# Nanobody design against a DUF1905 domain-containing protein

The target is a bacterial DUF1905 domain-containing protein.

Target sequence: MFEADLVRWPGESAWVFAPVPAEHAPERAGAFGRVPVTATVDGTRWATSVWRDKEAGWLLAVPKRIRAGKDHGDVVRVEVEVDPSRLGT

Starting nanobody, numbered sequentially along the chain: QVQLQESGGGLVQAGGSLRLSCAASGGTSDILVLAWFRQAPGKAREFAAGIFVFSGSTDYEDSVKGRFTISRDNAKNTMYLQMNSLKPEDTAVYYCAAFVVREDATNPNDPESDYWGKGTQVTVSS

The two are predicted to dock like this:
Amino acid sequence: MFEADLVRWPGESAWVFAPVPAEHAPERAGAFGRVPVTATVDGTRWATSVWRDKEAGWLLAVPKRIRAGKDHGDVVRVEVEVDPSRLGT
Amino acid sequence: QVQLQESGGGLVQAGGSLRLSCAASGGTSDILVLAWFRQAPGKAREFAAGIFVFSGSTDYEDSVKGRFTISRDNAKNTMYLQMNSLKPEDTAVYYCAAFVVREDATNPNDPESDYWGKGTQVTVSS
Repeated sequence: MFEADLVRWPGESAWVFAPVPAEHAPERAGAFGRVPVTATVDGTRWATSVWRDKEAGWLLAVPKRIRAGKDHGDVVRVEVEVDPSRLGT
Repeated sequence: QVQLQESGGGLVQAGGSLRLSCAASGGTSDILVLAWFRQAPGKAREFAAGIFVFSGSTDYEDSVKGRFTISRDNAKNTMYLQMNSLKPEDTAVYYCAAFVVREDATNPNDPESDYWGKGTQVTVSS
């Protein structure tokens, strides 16, 4: 478990990401920096992926329904667990 | 729904160059990553190059680094793969892929969707 400050990334979609510290991130990325995970944010659990950006590091997109009104600069409690059944997808 | 259409494949001699194009249409605002994968005869489909739409950051499979360059034309929703110094081992069907992550998913069990083009053949002769 770790805490993350939500970051809204400017772009075509209004994604909000939770940065994932290296010690809580997958050791090795998939074919293009994507690793399927089960994520938990503030107690809400769902299937998703973490994505490795060369500059920003590991990122977890947190959908609007999951972050329940939290946005850029708000703190969330995060758990990330690699989903071995979806590796190599 | 995202639709992807590849073009630019063909036959080329070793050492030559090709430029692949991938036009994306439909619900393109949720595309997080655009990528090229390739599948050689008798092998699994494998990643070649990708670009994060939100940051512009690129990534490449080691075997193509320095030879392939992925780029994106924001105005046309078109991705390109410039392939230089082609080798016979680059012979494959090349697929354009779009990886969508929805901010407000209407399917709560699967907020992600992956879309694939039909592929374009690249053949590199010695």

All structures and outcomes here are computed predictions and may not reflect real binding.

## Trial 1

Following the mutation of V to A at position 101, in CDR3, the binder is predicted to bind less tightly. V101 packs against target W51 and makes a backbone hydrogen bond to W15, whereas A101 only packs against W15. Alanine is probably too small for this aromatic surface. The starting sequence remains the working design.

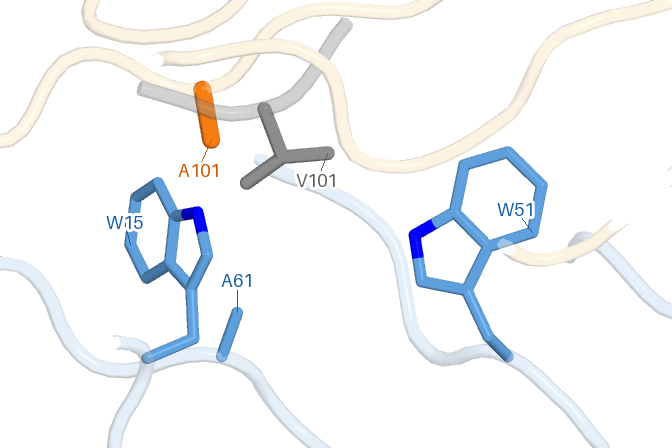
V to A at position 101 near target W15, W51 and A61, with the old side chain gray, the new one orange and target residues blue. Only one of the repeated predictions is pictured each time, with dashes for its possible hydrogen bonds; the text follows the consensus of the predictions, so the two can differ.

## Trial 2

Changing P to F at position 111, in CDR3, boosts predicted binding. Proline rests against target W46 alone, while phenylalanine also reaches P63 and I66. The larger ring appears to cover more of this hydrophobic patch. F111 enters the working design.

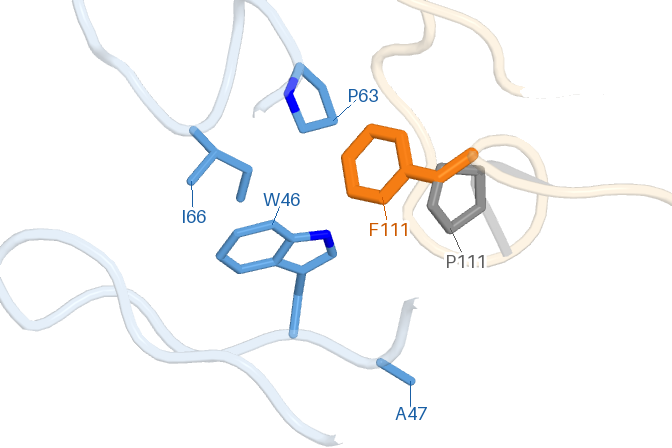
P to F at position 111, with target W46, A47, P63 and I66.

## Trial 3

The mutant combining V to F at position 53, F to Q at position 54 and F to L at position 99 is classed by prediction as strongly affinity-reducing. In CDR2, F54 lies against target W9, W15, F17, D53 and L59, with a backbone hydrogen bond to W9; Q54 retains only W15. In CDR3, L99 keeps target W51 but loses F32. F53 finds no steady partner where valine grazed target E12. Lost aromatic packing is a plausible cause, although no mutation is tested separately. None is kept.

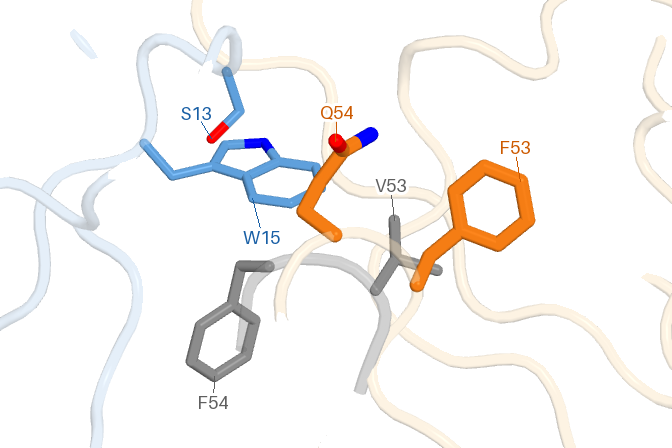
F to Q at position 54 and V to F at position 53 near target S13 and W15, with the old binder superimposed on the new pose.

## Trial 4

As a result of S to K at position 57, in CDR2, predicted affinity is neither gained nor lost. Lysine replaces a hydrogen bond to target D53 with salt bridges to D53 and E55. However, binder F54 loses its hydrogen bond to W9 and its contact with L59, which may offset the favorable charge pairing. S57 stays.

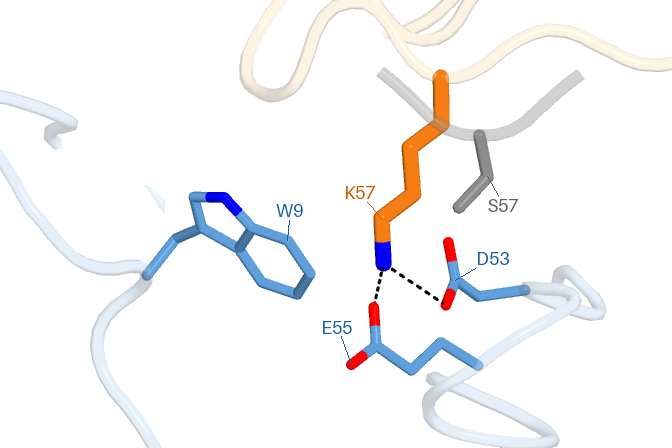
S to K at position 57, with target W9, D53 and E55.

## Trial 5

For D to E at position 114, in CDR3, the predicted effect on binding is essentially null. Both acids form a salt bridge with target R34, so the extra methylene seems to add nothing. The working design is unchanged.

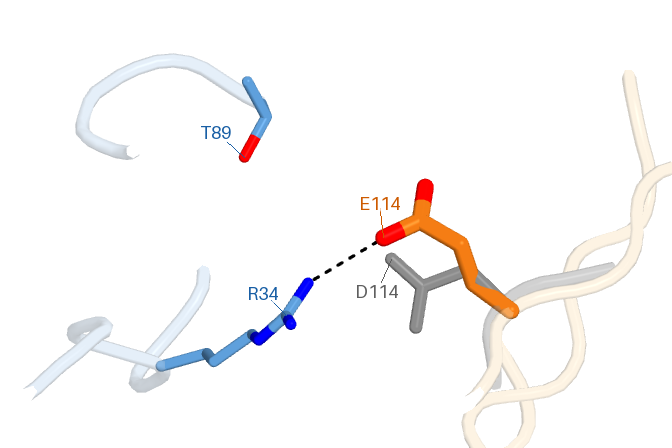
D to E at position 114, with target R34 and T89.

## Trial 6

Introduced into the working design, V to I at position 101 produces no net change in predicted binding. Isoleucine preserves the backbone hydrogen bond to target W15, though not valine's packing against it. Taken with the alanine result, this suggests that a branched side chain suits the site and that valine is large enough. V101 stays.

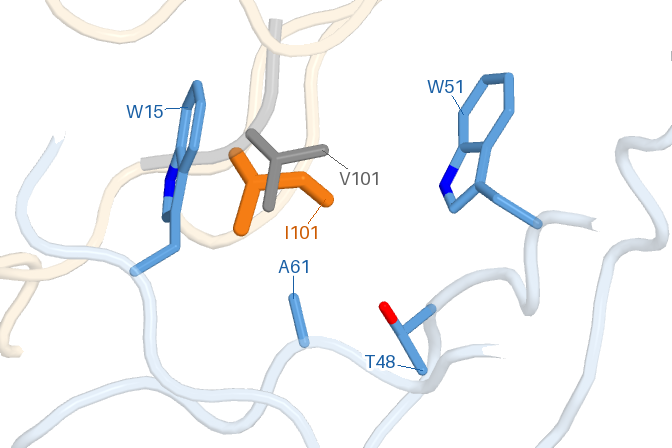
V to I at position 101, with target W15, T48, W51 and A61.

## Trial 7

Following S to N at position 55, S to A at position 57 and F to Y at position 99, the binder is expected to bind less tightly. N55 reproduces serine's contacts with target W9 and D53, but A57 has no hydroxyl to bond with D53. Y99 keeps target W51 and exchanges F32 for R34, while binder D114 loses its salt bridge to R34. The cost cannot be assigned to any one mutation, and the set is discarded.

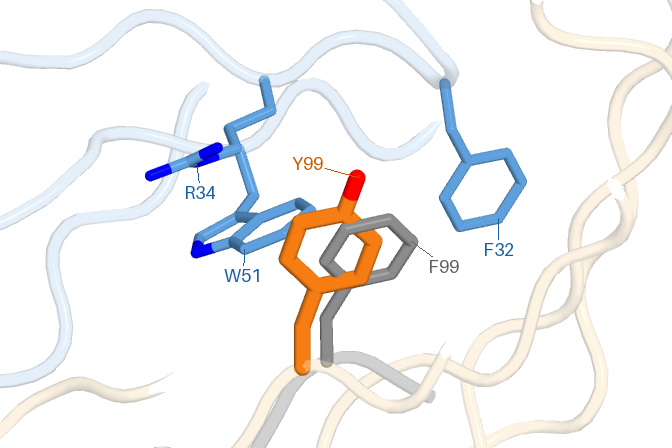
F to Y at position 99, with target F32, R34 and W51.

## Trial 8

Changing E to L at position 103, in CDR3, leaves predicted binding much as it was. Leucine gives up a salt bridge with target R67 and packs against W15, A61 and P63 instead. The backbone-to-backbone hydrogen bond with K64 survives, suggesting that the main chain matters more here than the negative charge. The mutation is not adopted.

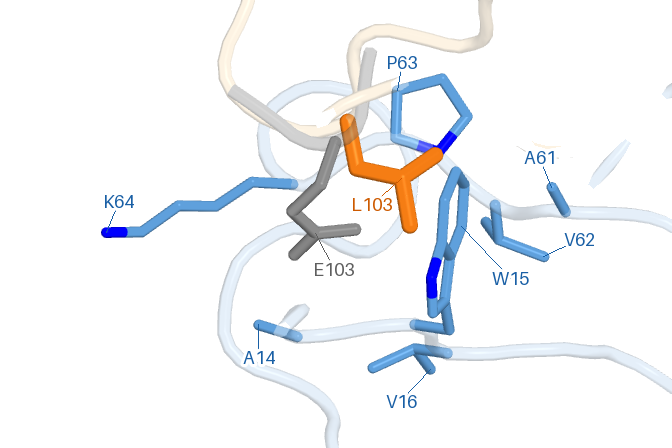
E to L at position 103, with target A14 to V16 and A61 to K64.

## Trial 9

The mutant with E to Y at position 112, in CDR3, is classed as affinity-reducing in the prediction. E112 forms a salt bridge with target R34 and hydrogen bonds to T48 and to the side chain and backbone of S49. Tyrosine still hydrogen-bonds to R34 and S49 but has no charge to pair, and binder D114 also loses its bridge to R34. A compact carboxylate seems to suit this polar site better, so E112 stays.

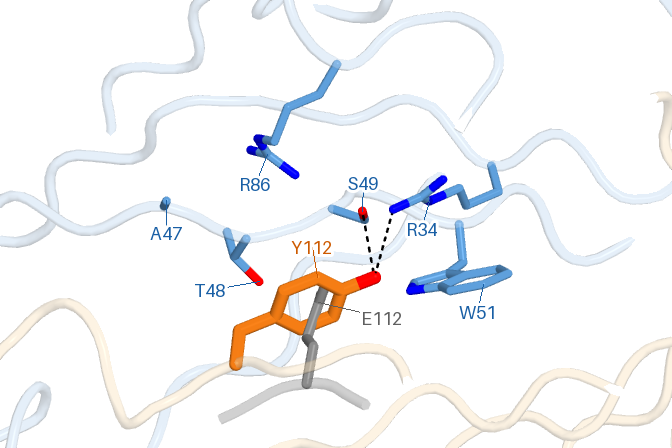
E to Y at position 112, with target R34, A47, T48, S49, W51 and R86.

## Trial 10

As a result of F to K at position 111, predicted affinity is lost. Lysine still lies against target W46 and P63 but no longer contacts I66. Like proline, it misses that part of the patch, which supports the inference that a broad hydrophobic ring fits best. F111 stays.

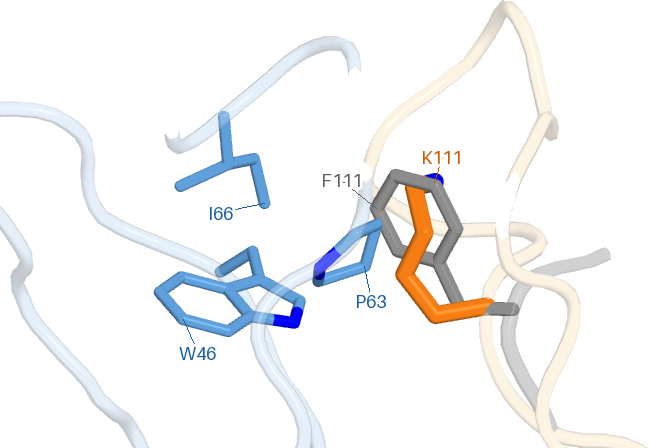
F to K at position 111, with target W46, P63 and I66.

## Trial 11

For D to V at position 114, the predicted effect on binding is favorable. Valine gives up the salt bridge and only brushes target R34, so its own contacts do not explain the gain. Elsewhere in CDR3, E103 loses its bridge to target R67 but adds hydrogen bonds to the backbone of K64 and R65, and D104 settles against R65. The benefit may therefore come from how the loop sits. V114 joins the working design.

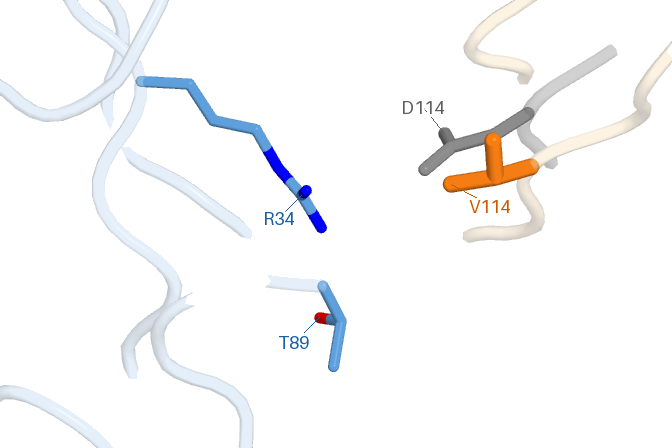
D to V at position 114, with target R34 and T89.

## Trial 12

Introduced into the working design, E to Q at position 103 produces no net change in predicted binding. Glutamine preserves the hydrogen bonds to the backbone of target K64 and R65, and binder A105 gains a backbone hydrogen bond to R65. As with leucine, the negative charge appears dispensable. The working design keeps E103.

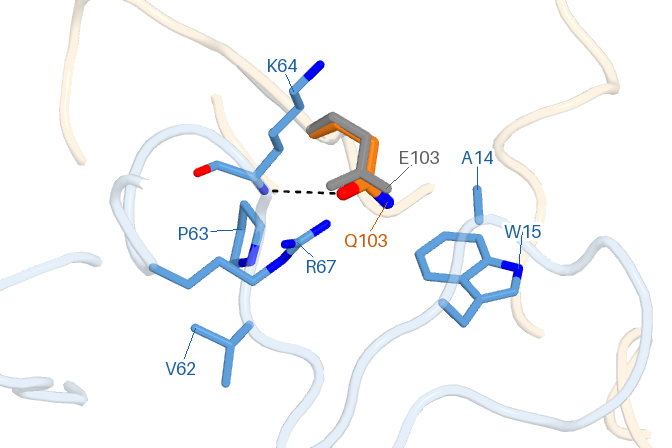
E to Q at position 103, with target A14, W15, V62, P63, K64 and R67.

## Trial 13

Following T to S at position 58, R to L at position 102 and E to Q at position 103, the binder is predicted to bind more tightly. In CDR2, S58 keeps threonine's backbone hydrogen bond to target K54. In CDR3, L102 only grazes target P63, as arginine did, and Q103 keeps the bonds to K64 and R65. Since Q103 alone is neutral, the gain presumably involves the other mutations or the combination, but the contacts do not show how. All three are carried forward.

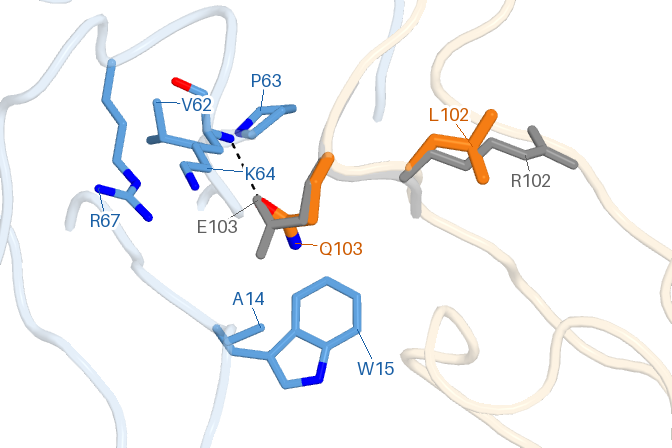
E to Q at position 103 and R to L at position 102, with target A14, W15, V62, P63, K64 and R67.

## Trial 14

Changing I to T at position 31, in CDR1, reduces predicted binding. Both residues make only glancing contact with target W15, so the interface offers no clear explanation. Isoleucine may help support the loop's shape, and it is retained.

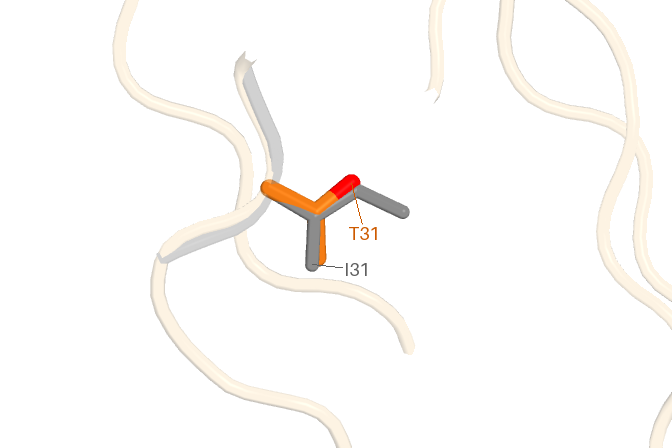
I to T at position 31, with no target residue close enough to draw.

## Trial 15

The mutant combining Q to R at position 103, A to P at position 105 and N to E at position 109, all in CDR3, is classed by prediction as strongly affinity-reducing. R103 contacts target S13 and W15 and keeps a backbone bond with K64, but loses the one with R65. P105, which has no backbone NH, lacks alanine's hydrogen bond to R65. E109 has no steady partner where asparagine brushed target A47.

Binder D104 also loses its salt bridge to R65, and binder P108 leaves W46. The loop seems to loosen its hold around R65, though the individual contributions are unresolved. The set is discarded.

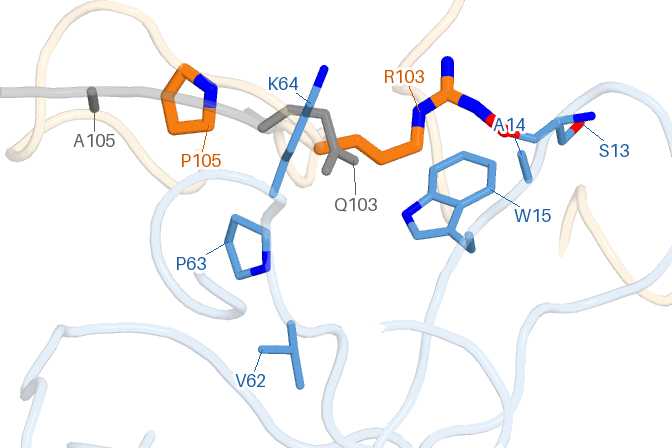
Q to R at position 103 and A to P at position 105, with target S13 to W15 and V62 to K64.

## Trial 16

As a result of A to V at position 105, much predicted affinity is lost. The backbone hydrogen bond to target R65 disappears, along with binder D104's salt bridge to R65 and a bond from binder Q103 to the K64 backbone. Both valine and proline restrict backbone conformation, so this stretch may need a small residue that lets it lie against the target. A105 stays.

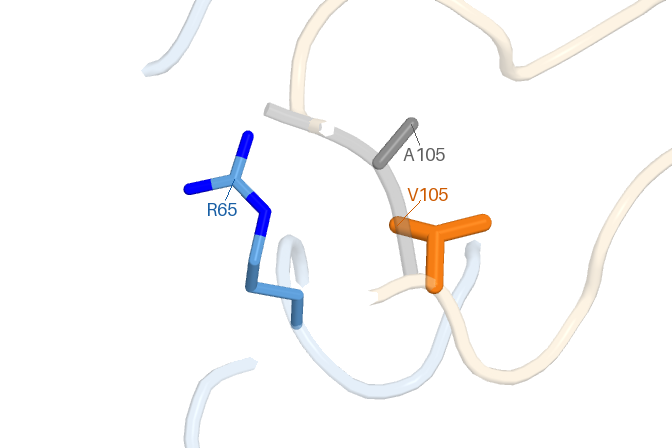
A to V at position 105, with target R65.

## The final design

The best design is that of trial 13, which carries S58, L102, Q103, F111 and V114. It is predicted to bind far better than the starting nanobody, with a confidently modelled interface.

Final sequence: QVQLQESGGGLVQAGGSLRLSCAASGGTSDILVLAWFRQAPGKAREFAAGIFVFSGSSDYEDSVKGRFTISRDNAKNTMYLQMNSLKPEDTAVYYCAAFVVLQDATNPNDFESVYWGKGTQVTVSS

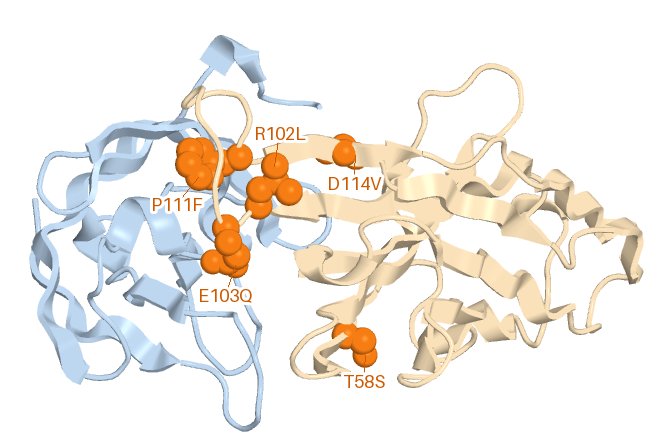
The final complex, with the target pale blue, the binder pale orange and side chains that differ from the start as orange spheres.

## What the target wants from a binder

The predictions favor hydrophobic coverage of two surfaces. Target W9, W15, F17, F32 and W51 are met by binder L32, V33, F47, F52, F54, F99 and V101. Position 101 prefers valine or isoleucine to alanine, and phenylalanine is the safest choice at 54 and 99, although both are changed only in combinations. The patch of target W46, P63 and I66 favors a large hydrophobic ring at binder position 111.

Among polar contacts, the predictions favor glutamate at binder position 112, facing target R34, S49 and R86, and a hydrogen-bond donor at 57 for target D53. Binder residues 103 to 105 hold target K64 and R65 through backbone bonds and the D104 salt bridge. Position 103 accepts glutamate, glutamine or leucine, while 105 does best as alanine.

The predictions disfavor valine, and probably proline, at binder position 105, as well as lysine at 111, tyrosine at 112 and threonine at 31. Salt bridges alone are a poor guide: adding them at 57 brings no computed gain, and valine at 114 outperforms both acids.